Side-chain replacements in a nanobody against a Uma2 family endonuclease

The target, a Uma2 family endonuclease from Cyanophyceae, possibly one domain of it: MVQVIQKTLTLDEFLQLPETKPASEYIDGQIIQKPIPQGKHSIVQSELVPAINIVVKQKKIARAFPELRCTFGGRSIVPDIAVFLWSKIPRDENGEVSNTFLIFPDWTIEILSPAQNQTKVTKNILHCLNYGTQFVVIVVLL

The starting binder, a nanobody of 114 residues: QVQLVESGGGLVQVGGSLRLSCVVSGSISDNYVIGWYRQAPGKRREMVADIARSGSSFYAGSVKGRFTISRDNAKKTSYLQMNNVKPEDTGVYYCRLGSSREYWGQGTQVTVSS

In silico complex, binder last:
């Protein structure tokens, strides 16, 4: 069960809070903690990330990130998998991948179990698409 | 090298209007988010609004209905139209661009006087 904590926090105030486990998202003024992943979800996520990266990373086409916080359009979401085209990956002053991603991903992959909050997932998908995400892939666990 | 230059700041009376501009220069990828942030004296920098290349936008609750963000992709310019300004709108307004790197302008001062 995901507990919604009543908040009057702004996005900036939310981002200053310590990260939770599992991660919390900031959506429409509310803080929503993601459900703890279970076995089937964990297997798909842990195997899919490297499978994508084997294909795209070595040729510097794109990079897949598990559980990466992406903050844009007044929301802060944590897709199960976010994929960024290589040229779009934020970099710090040293040229290394930034710890902070204040942009939308190029694609997302959401891994759904039967008990998940479909309304929240749908809102995240629409937000990504509205801001410029090209693809959303949904993997439904049966 | 990408640079952001803000302009249009200044003094404005309570209830008045002001239009800020942010010009992006240099070589930049096509698909970026541009936004406006502000910092009042003694406070942290806070988001005001942002806008995607498509025109989809979001506003902080404190400015929604009073401020309008827009962008002209051909001119690489973002505008922040500030209407019905309040004393709490006083601060330095920064343009921010998120792409392969995060870029910030130097800021433009907005002062709302009663």
């Amino acid at each position: 069960m995901v507990q919604v904590i009543q908040k009057t926090l702004t996005l900036d105030e939310f981002l200053q809070l310590p990260e939770t486990k599992p991660a919390s998202e900031y959506i429409d003024g509310q803080i929503i903690q993601k459900p703890i992943p279970q076995g089937k979800h964990s297997i798909v996520q842990s195997e899919l990330v490297p499978a994508i990266n084997i294909v795209v990373k070595q040729k510097k086409i794109a990079r897949a990130f598990p559980e990466l916080r992406c903050t844009f359009g007044g929301r802060s979401i944590v897709p199960d998998i976010a994929v960024f085209l290589w040229s779009k990956i934020p970099r710090d002053e040293n040229g290394e991948v930034s710890n902070t991603f204040l942009i939308f991903p190029d694609w997302t992959i959401e891994i759904l179990s039967p008990a998940q909050n479909q309304t929240k997932v749908t809102k995240n998908i629409l937000h990504c698409l509205n801001y410029g995400t090209q693809f959303v892939v949904i993997v439904v666990l049966l | 090298q990408v640079q952001l230059v803000e302009s249009g700041g200044g003094l404005v009376q309570v209830g008045g209007s002001l239009r800020l501009s942010c010009v992006v220069s240099g070589s930049i990828s096509d698909n970026y988010v541009i936004g406006w942030y502000r910092q009042a004296p003694g406070k942290r920098r806070e988001m005001v609004a942002d806008i995607a290349r498509s025109g989809s936008s979001f506003y902080a609750g404190s400015v929604k209905g009073r401020f309008t963000i827009s962008r002209d992709n051909a001119k690489k310019t973002s505008y922040l139209q500030m209407n019905n300004v309040k004393p709490e709108d006083t601060g330095v307004y920064y343009c921010r661009l998120g792409s392969s790197r995060e870029y910030w302008g130097q800021g433009t001062q907005v002062t709302v006087s009663s």

Numbering runs sequentially along each chain and follows no antibody scheme. All structures and binding outcomes here are computed, and none has been tested by experiment.

At the start, the binder's CDR2 lies against the target's G73, G74, N130 and Y131. CDR1 touches target F104, CDR3 reaches target L102, and the framework meets target Q16 and G74. Each variant is built on, and compared with, the best design so far, called the working design.

1. S99 in CDR3 grazes the target's K88, P90 and I103. Would the S99→T variant bind less well than the starting design? Prediction: no, about as well. Threonine only brushes target P90, so its extra methyl group seems to have little to work with. Serine stays.

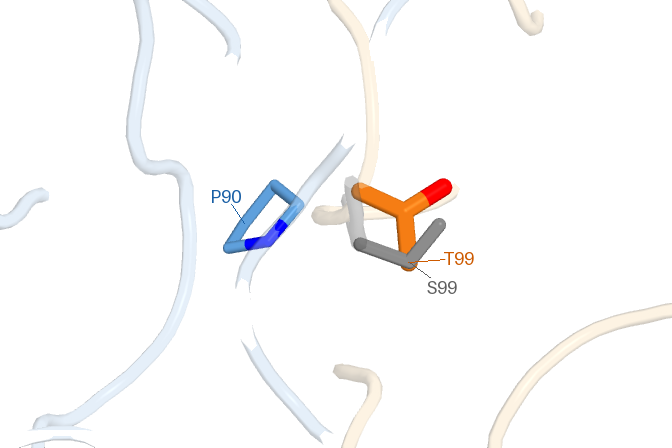
S99→T near target P90, with the old binder laid onto the new pose; in all close-ups the old side chain is gray, the new one orange and the target's residues blue. In every panel, a dashed line is a polar contact in that particular model; the text follows the consensus of the predictions, so the two can differ.

2. F58 in CDR2 rests on target G73 and G74 and makes a backbone hydrogen bond to target Y131. We need a binder at least as good as the working design. Does F58→W clear that bar? Prediction: yes, and surpasses it. Tryptophan keeps these contacts, and framework M47 gains one with target L11. Glycines leave the backbone exposed, and the broader ring probably covers it better. W58 is carried forward.

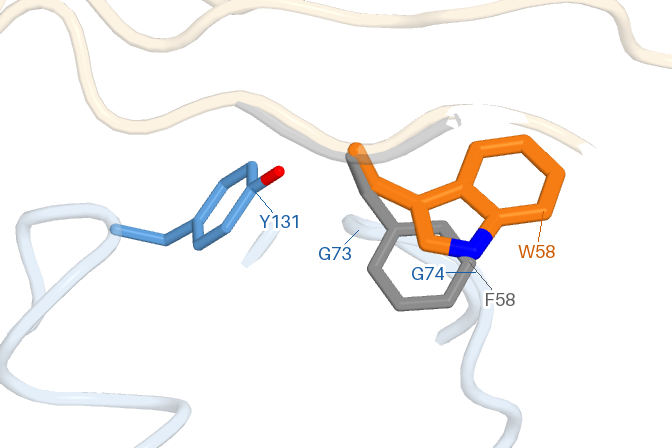
F58→W with target G73, G74 and Y131.

3. V33 in CDR1 touches target F104 and Y131, while S56 in CDR2 lies against Y131 and hydrogen-bonds to the backbone of target N130. Is V33→I/S56→G likely to strengthen binding? Prediction: yes, likely. The pose shifts, I33 meets target F72 and Y131, and G56 only skims N130 and Y131. Framework R44 trades its bond to target Q16 for a salt bridge with E13. A longer hydrophobic side chain plausibly suits the aromatic patch, but neither replacement can be credited alone. Both are kept.

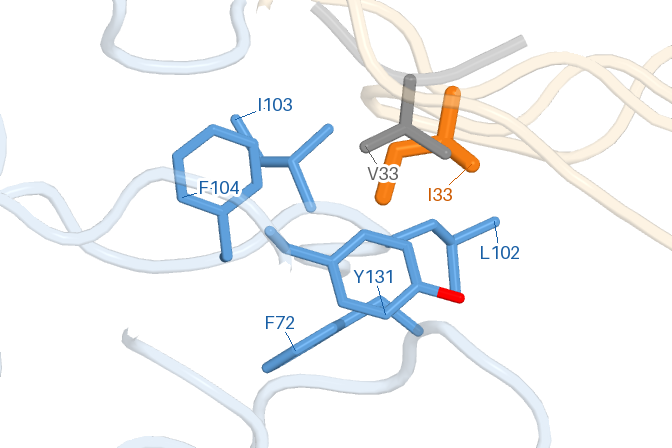
V33→I with target F72, L102, I103, F104 and Y131.

4. In CDR3, G98 lightly touches target L102 and I103, and S99 now shares a backbone hydrogen bond with L102. Is G98→P/S99→G likely to make the binder stickier? Prediction: no, likely less sticky. P98 rests on target I103, but G99 merely grazes the target from K88 to R91. The pose moves, and the bond to L102 and the R44 salt bridge disappear. Moving the flexible residue and adding a rigid one may reshape the loop unfavorably. The pair is dropped.

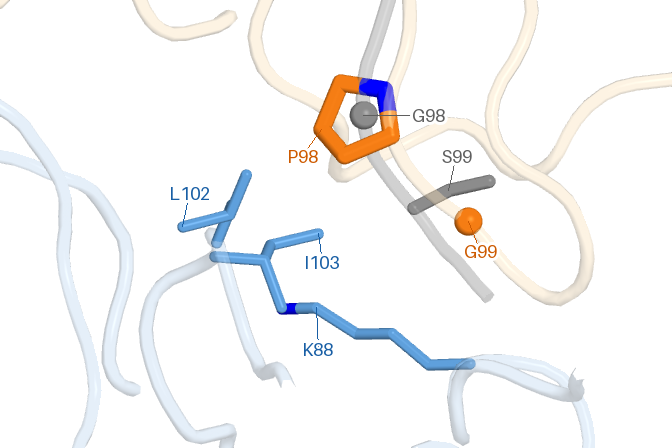
G98→P/S99→G with target K88, L102 and I103, the old binder laid onto the new pose.

5. A52 in CDR2 presses on target Y131. What happens to binding if we go with A52→G? Prediction: it improves greatly. Glycine itself hardly touches the target, but binder R53 gains a backbone hydrogen bond with Y131, and binder N31 bonds to target K88 and D106. The R44 salt bridge and an S54 bond to Y131 are lost. Removing the methyl group probably lets the loop settle closer. G52 joins the working design.

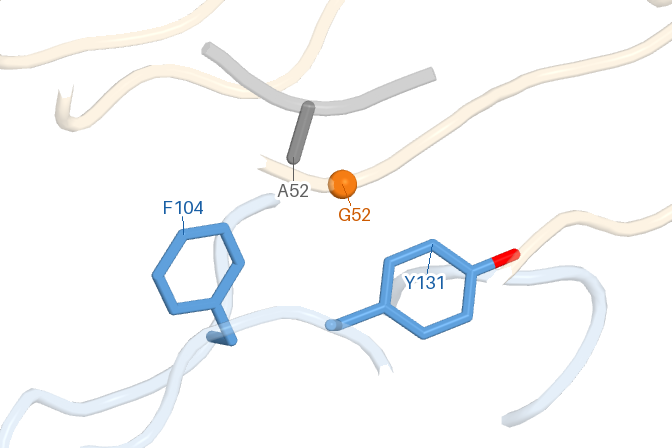
A52→G with target F104 and Y131.

6. G56 in CDR2 now bonds backbone to backbone with target N130. Is the G56→A variant a stronger binder than the working design? Prediction: no, far weaker. Alanine sits against target N130 and Y131, but that bond goes, as does the one now joining the backbones of binder S54 and target Y131. Even a methyl group appears to disturb this close fit. Glycine stays.

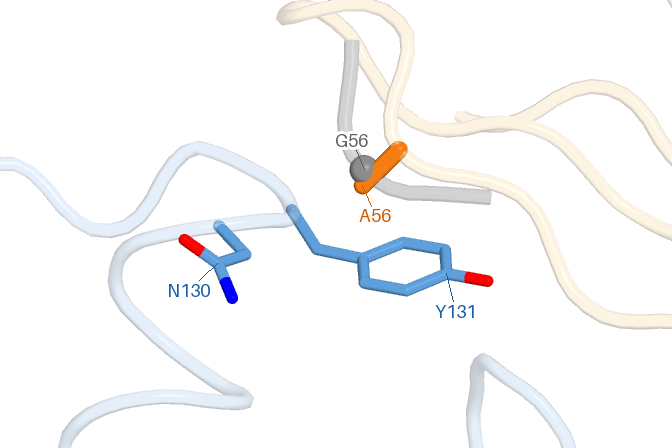
G56→A with target N130 and Y131.

7. W58 in CDR2 covers target G73 and G74, its backbone bonded to target Y131. Would the W58→K variant bind less well than the working design? Prediction: yes, less well. Lysine bonds to the G73 backbone but lies near the target's positive R75. The pose shifts, and binder D50 loses its own bond to G73. Losing the flat ring and pairing like charges probably both contribute. Tryptophan is retained.

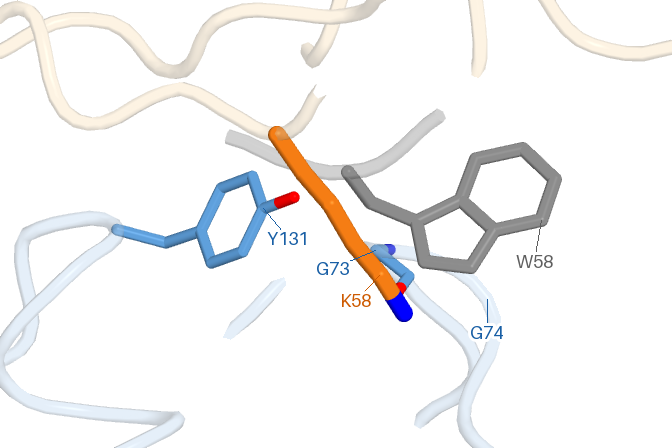
W58→K with target G73, G74 and Y131.

8. Return to G56 and its backbone bond with target N130. Does G56→Y at least match the working design? Prediction: no, it falls far short. Tyrosine lies on target N130 and Y131, but the bond is lost, along with those from binder R53 to target Y131 and G132. The added packing apparently cannot repay the disrupted backbone pairing. The variant is set aside.

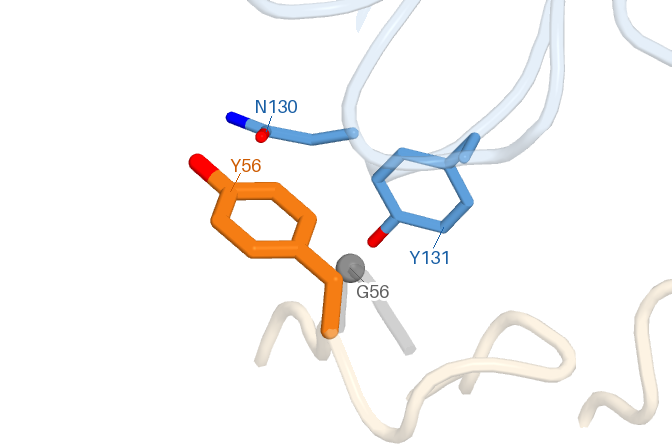
G56→Y with target N130 and Y131.

9. Consider an acid in place of the same glycine, bonded to target N130. Is G56→D likely to strengthen binding? Prediction: no, it probably weakens it greatly. Aspartate also leans on target N130 and Y131 at the expense of the backbone bonds from binder positions 54 and 56. Small, aromatic and acidic replacements fare alike, suggesting that this fit needs glycine's lack of bulk or its backbone freedom. G56 remains.

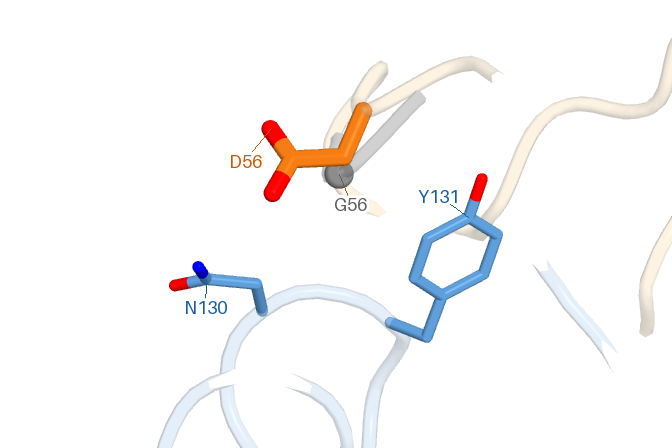
G56→D with target N130 and Y131.

10. N31 in CDR1 hydrogen-bonds to target K88 and D106. S100 in CDR3 touches K88 and shares a backbone bond with target R91. Is N31→E/S100→V likely to make the binder stickier? Prediction: no, likely far less sticky. E31 forms a salt bridge with K88 but sits near the negative D106, and V100 stays on K88 without the R91 bond. A neutral amide may serve these opposite charges better, though either replacement could be responsible. Neither is kept.

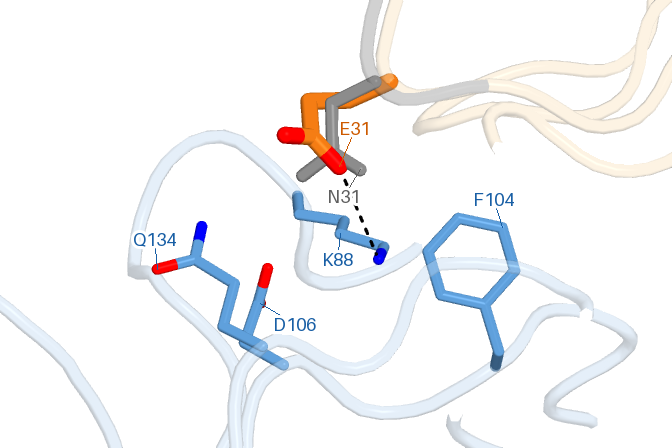
N31→E with target K88, F104, D106 and Q134.

11. S57 in CDR2 makes only glancing contact with target Y131. What happens to binding with S57→A? Prediction: it is roughly unchanged. Alanine touches Y131 just as lightly, so the hydroxyl probably contributes little. The working design keeps serine.

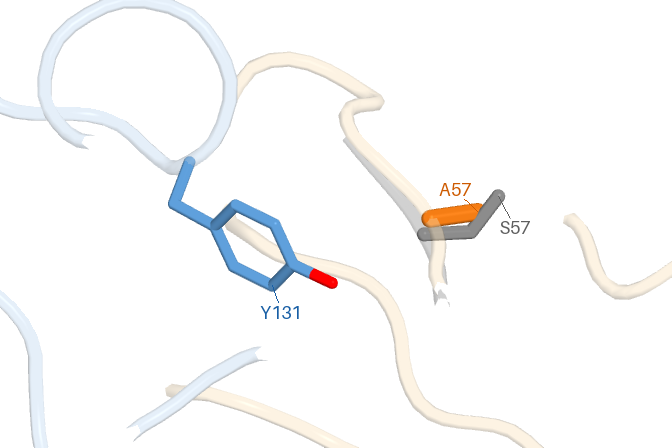
S57→A with target Y131.

12. S54 in CDR2 pairs its backbone with that of target Y131. Is the S54→D variant a stronger binder than the working design? Prediction: no, far weaker. Aspartate holds no steady contact with the target. Binder R53 loses its bond to Y131, and binder N31 its bonds to target K88 and D106, although the framework gains contacts. The nearby backbone carbonyls of the target are likely poor partners for a carboxylate. Serine stays.

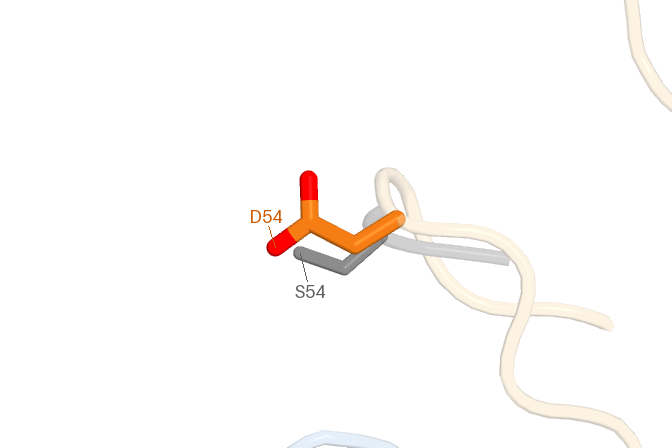
S54→D, with the old binder laid onto the new pose and no target residue close enough to be drawn.

13. Y32 in CDR1 brushes target I103 and F104. Would the Y32→W variant bind less well than the working design? Prediction: yes, less well. Tryptophan settles against both and against target K88, but neighboring N31 loses its bonds to K88 and target D106. The larger ring seems to displace polar contacts worth more than its packing. Tyrosine is retained.

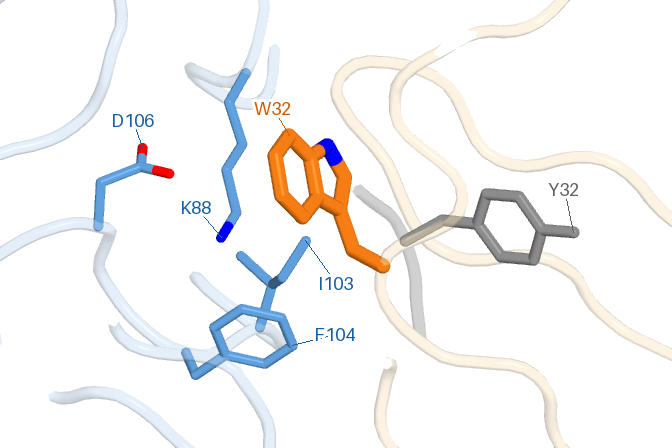
Y32→W with target K88, I103, F104 and D106.

14. Take S54 again, with its backbone bond to target Y131. Does S54→E at least equal the working design? Prediction: no, it falls short. Glutamate scarcely reaches Y131, the pose shifts, and binder R53 and N31 lose the same bonds as with aspartate. Negative charge again looks ill suited, though the longer side chain may turn away more easily, softening the loss. The variant is dropped.

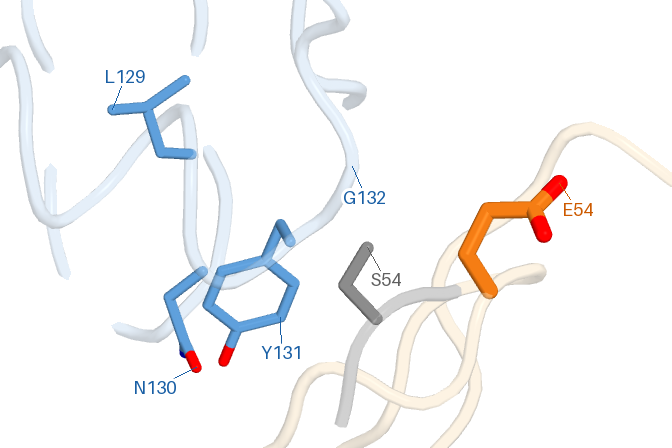
S54→E with target L129, N130, Y131 and G132.

15. D50 in CDR2 touches target Y131 and hydrogen-bonds to it and to the backbone of target G73. Is D50→P likely to strengthen binding? Prediction: no, it probably weakens it greatly. The binder takes a different pose, with proline against target L9 and L17. Proline cannot make aspartate's side-chain bonds and may distort the strand, so an anchor is probably lost. D50 stays.

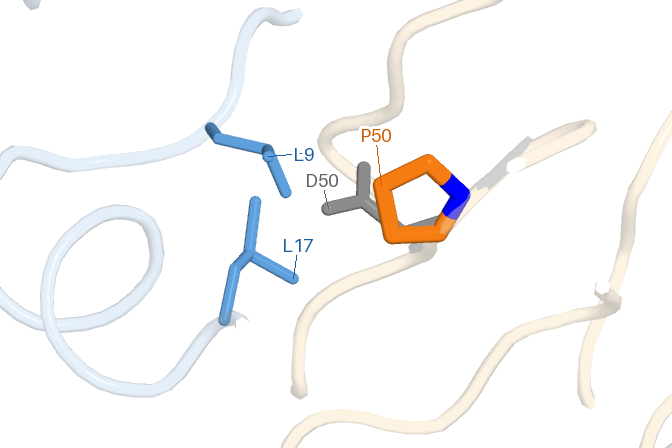
D50→P with target L9 and L17, the old binder laid onto the new pose.

16. S54 still holds target Y131 through its backbone. Is S54→T likely to make the binder stickier? Prediction: yes, likely stickier. Threonine hydrogen-bonds to the backbone of target L129, N130 and G132 and rests on G132, while binder R53 gains contact with target F104. Unlike the acids, it keeps a hydroxyl donor, and its branching may hold that group in place. T54 is carried forward.

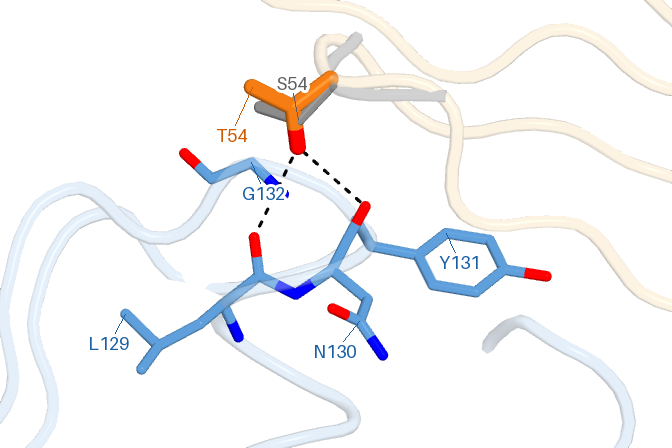
S54→T with target L129, N130, Y131 and G132.

The best design overall carries V33→I/A52→G/S54→T/S56→G/F58→W. It is predicted to bind far better than the starting design, through a confidently modelled interface.

Its sequence: QVQLVESGGGLVQVGGSLRLSCVVSGSISDNYIIGWYRQAPGKRREMVADIGRTGGSWYAGSVKGRFTISRDNAKKTSYLQMNNVKPEDTGVYYCRLGSSREYWGQGTQVTVSS

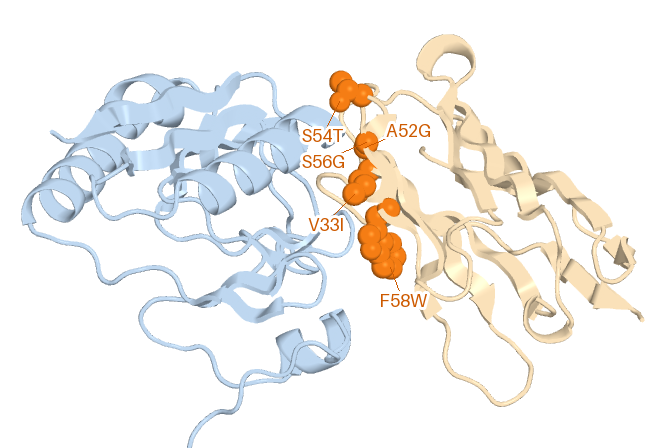
The final complex, with the target pale blue, the binder pale orange and the side chains that differ from the start as orange spheres.

What does this target want from a binder? The predictions favor a CDR2 that fits closely along the target's backbone from L129 to G132. That calls for glycine at binder positions 52 and 56, threonine at 54, and room for R53 to pair its backbone with target Y131. Beside these, D50 bonds to target G73 and Y131, and a broad aromatic ring at 58 covers target G73 and G74.

In CDR1, the favored design has hydrophobic I33 against target I103, F104 and Y131, and neutral N31 bridging target K88 and D106. In CDR3, S100 holds the backbone of target R91. I33, N31 and S100 are supported less directly, since those positions change only in paired replacements.

The predictions argue against adding a side chain at binder position 56, acids at 54, lysine at 58, proline at 50 and tryptophan at 32, and against the pairs G98→P/S99→G and N31→E/S100→V. Conservative changes at 57 and 99 make little predicted difference. Throughout, added packing tends not to pay when it costs the hydrogen bonds nearby.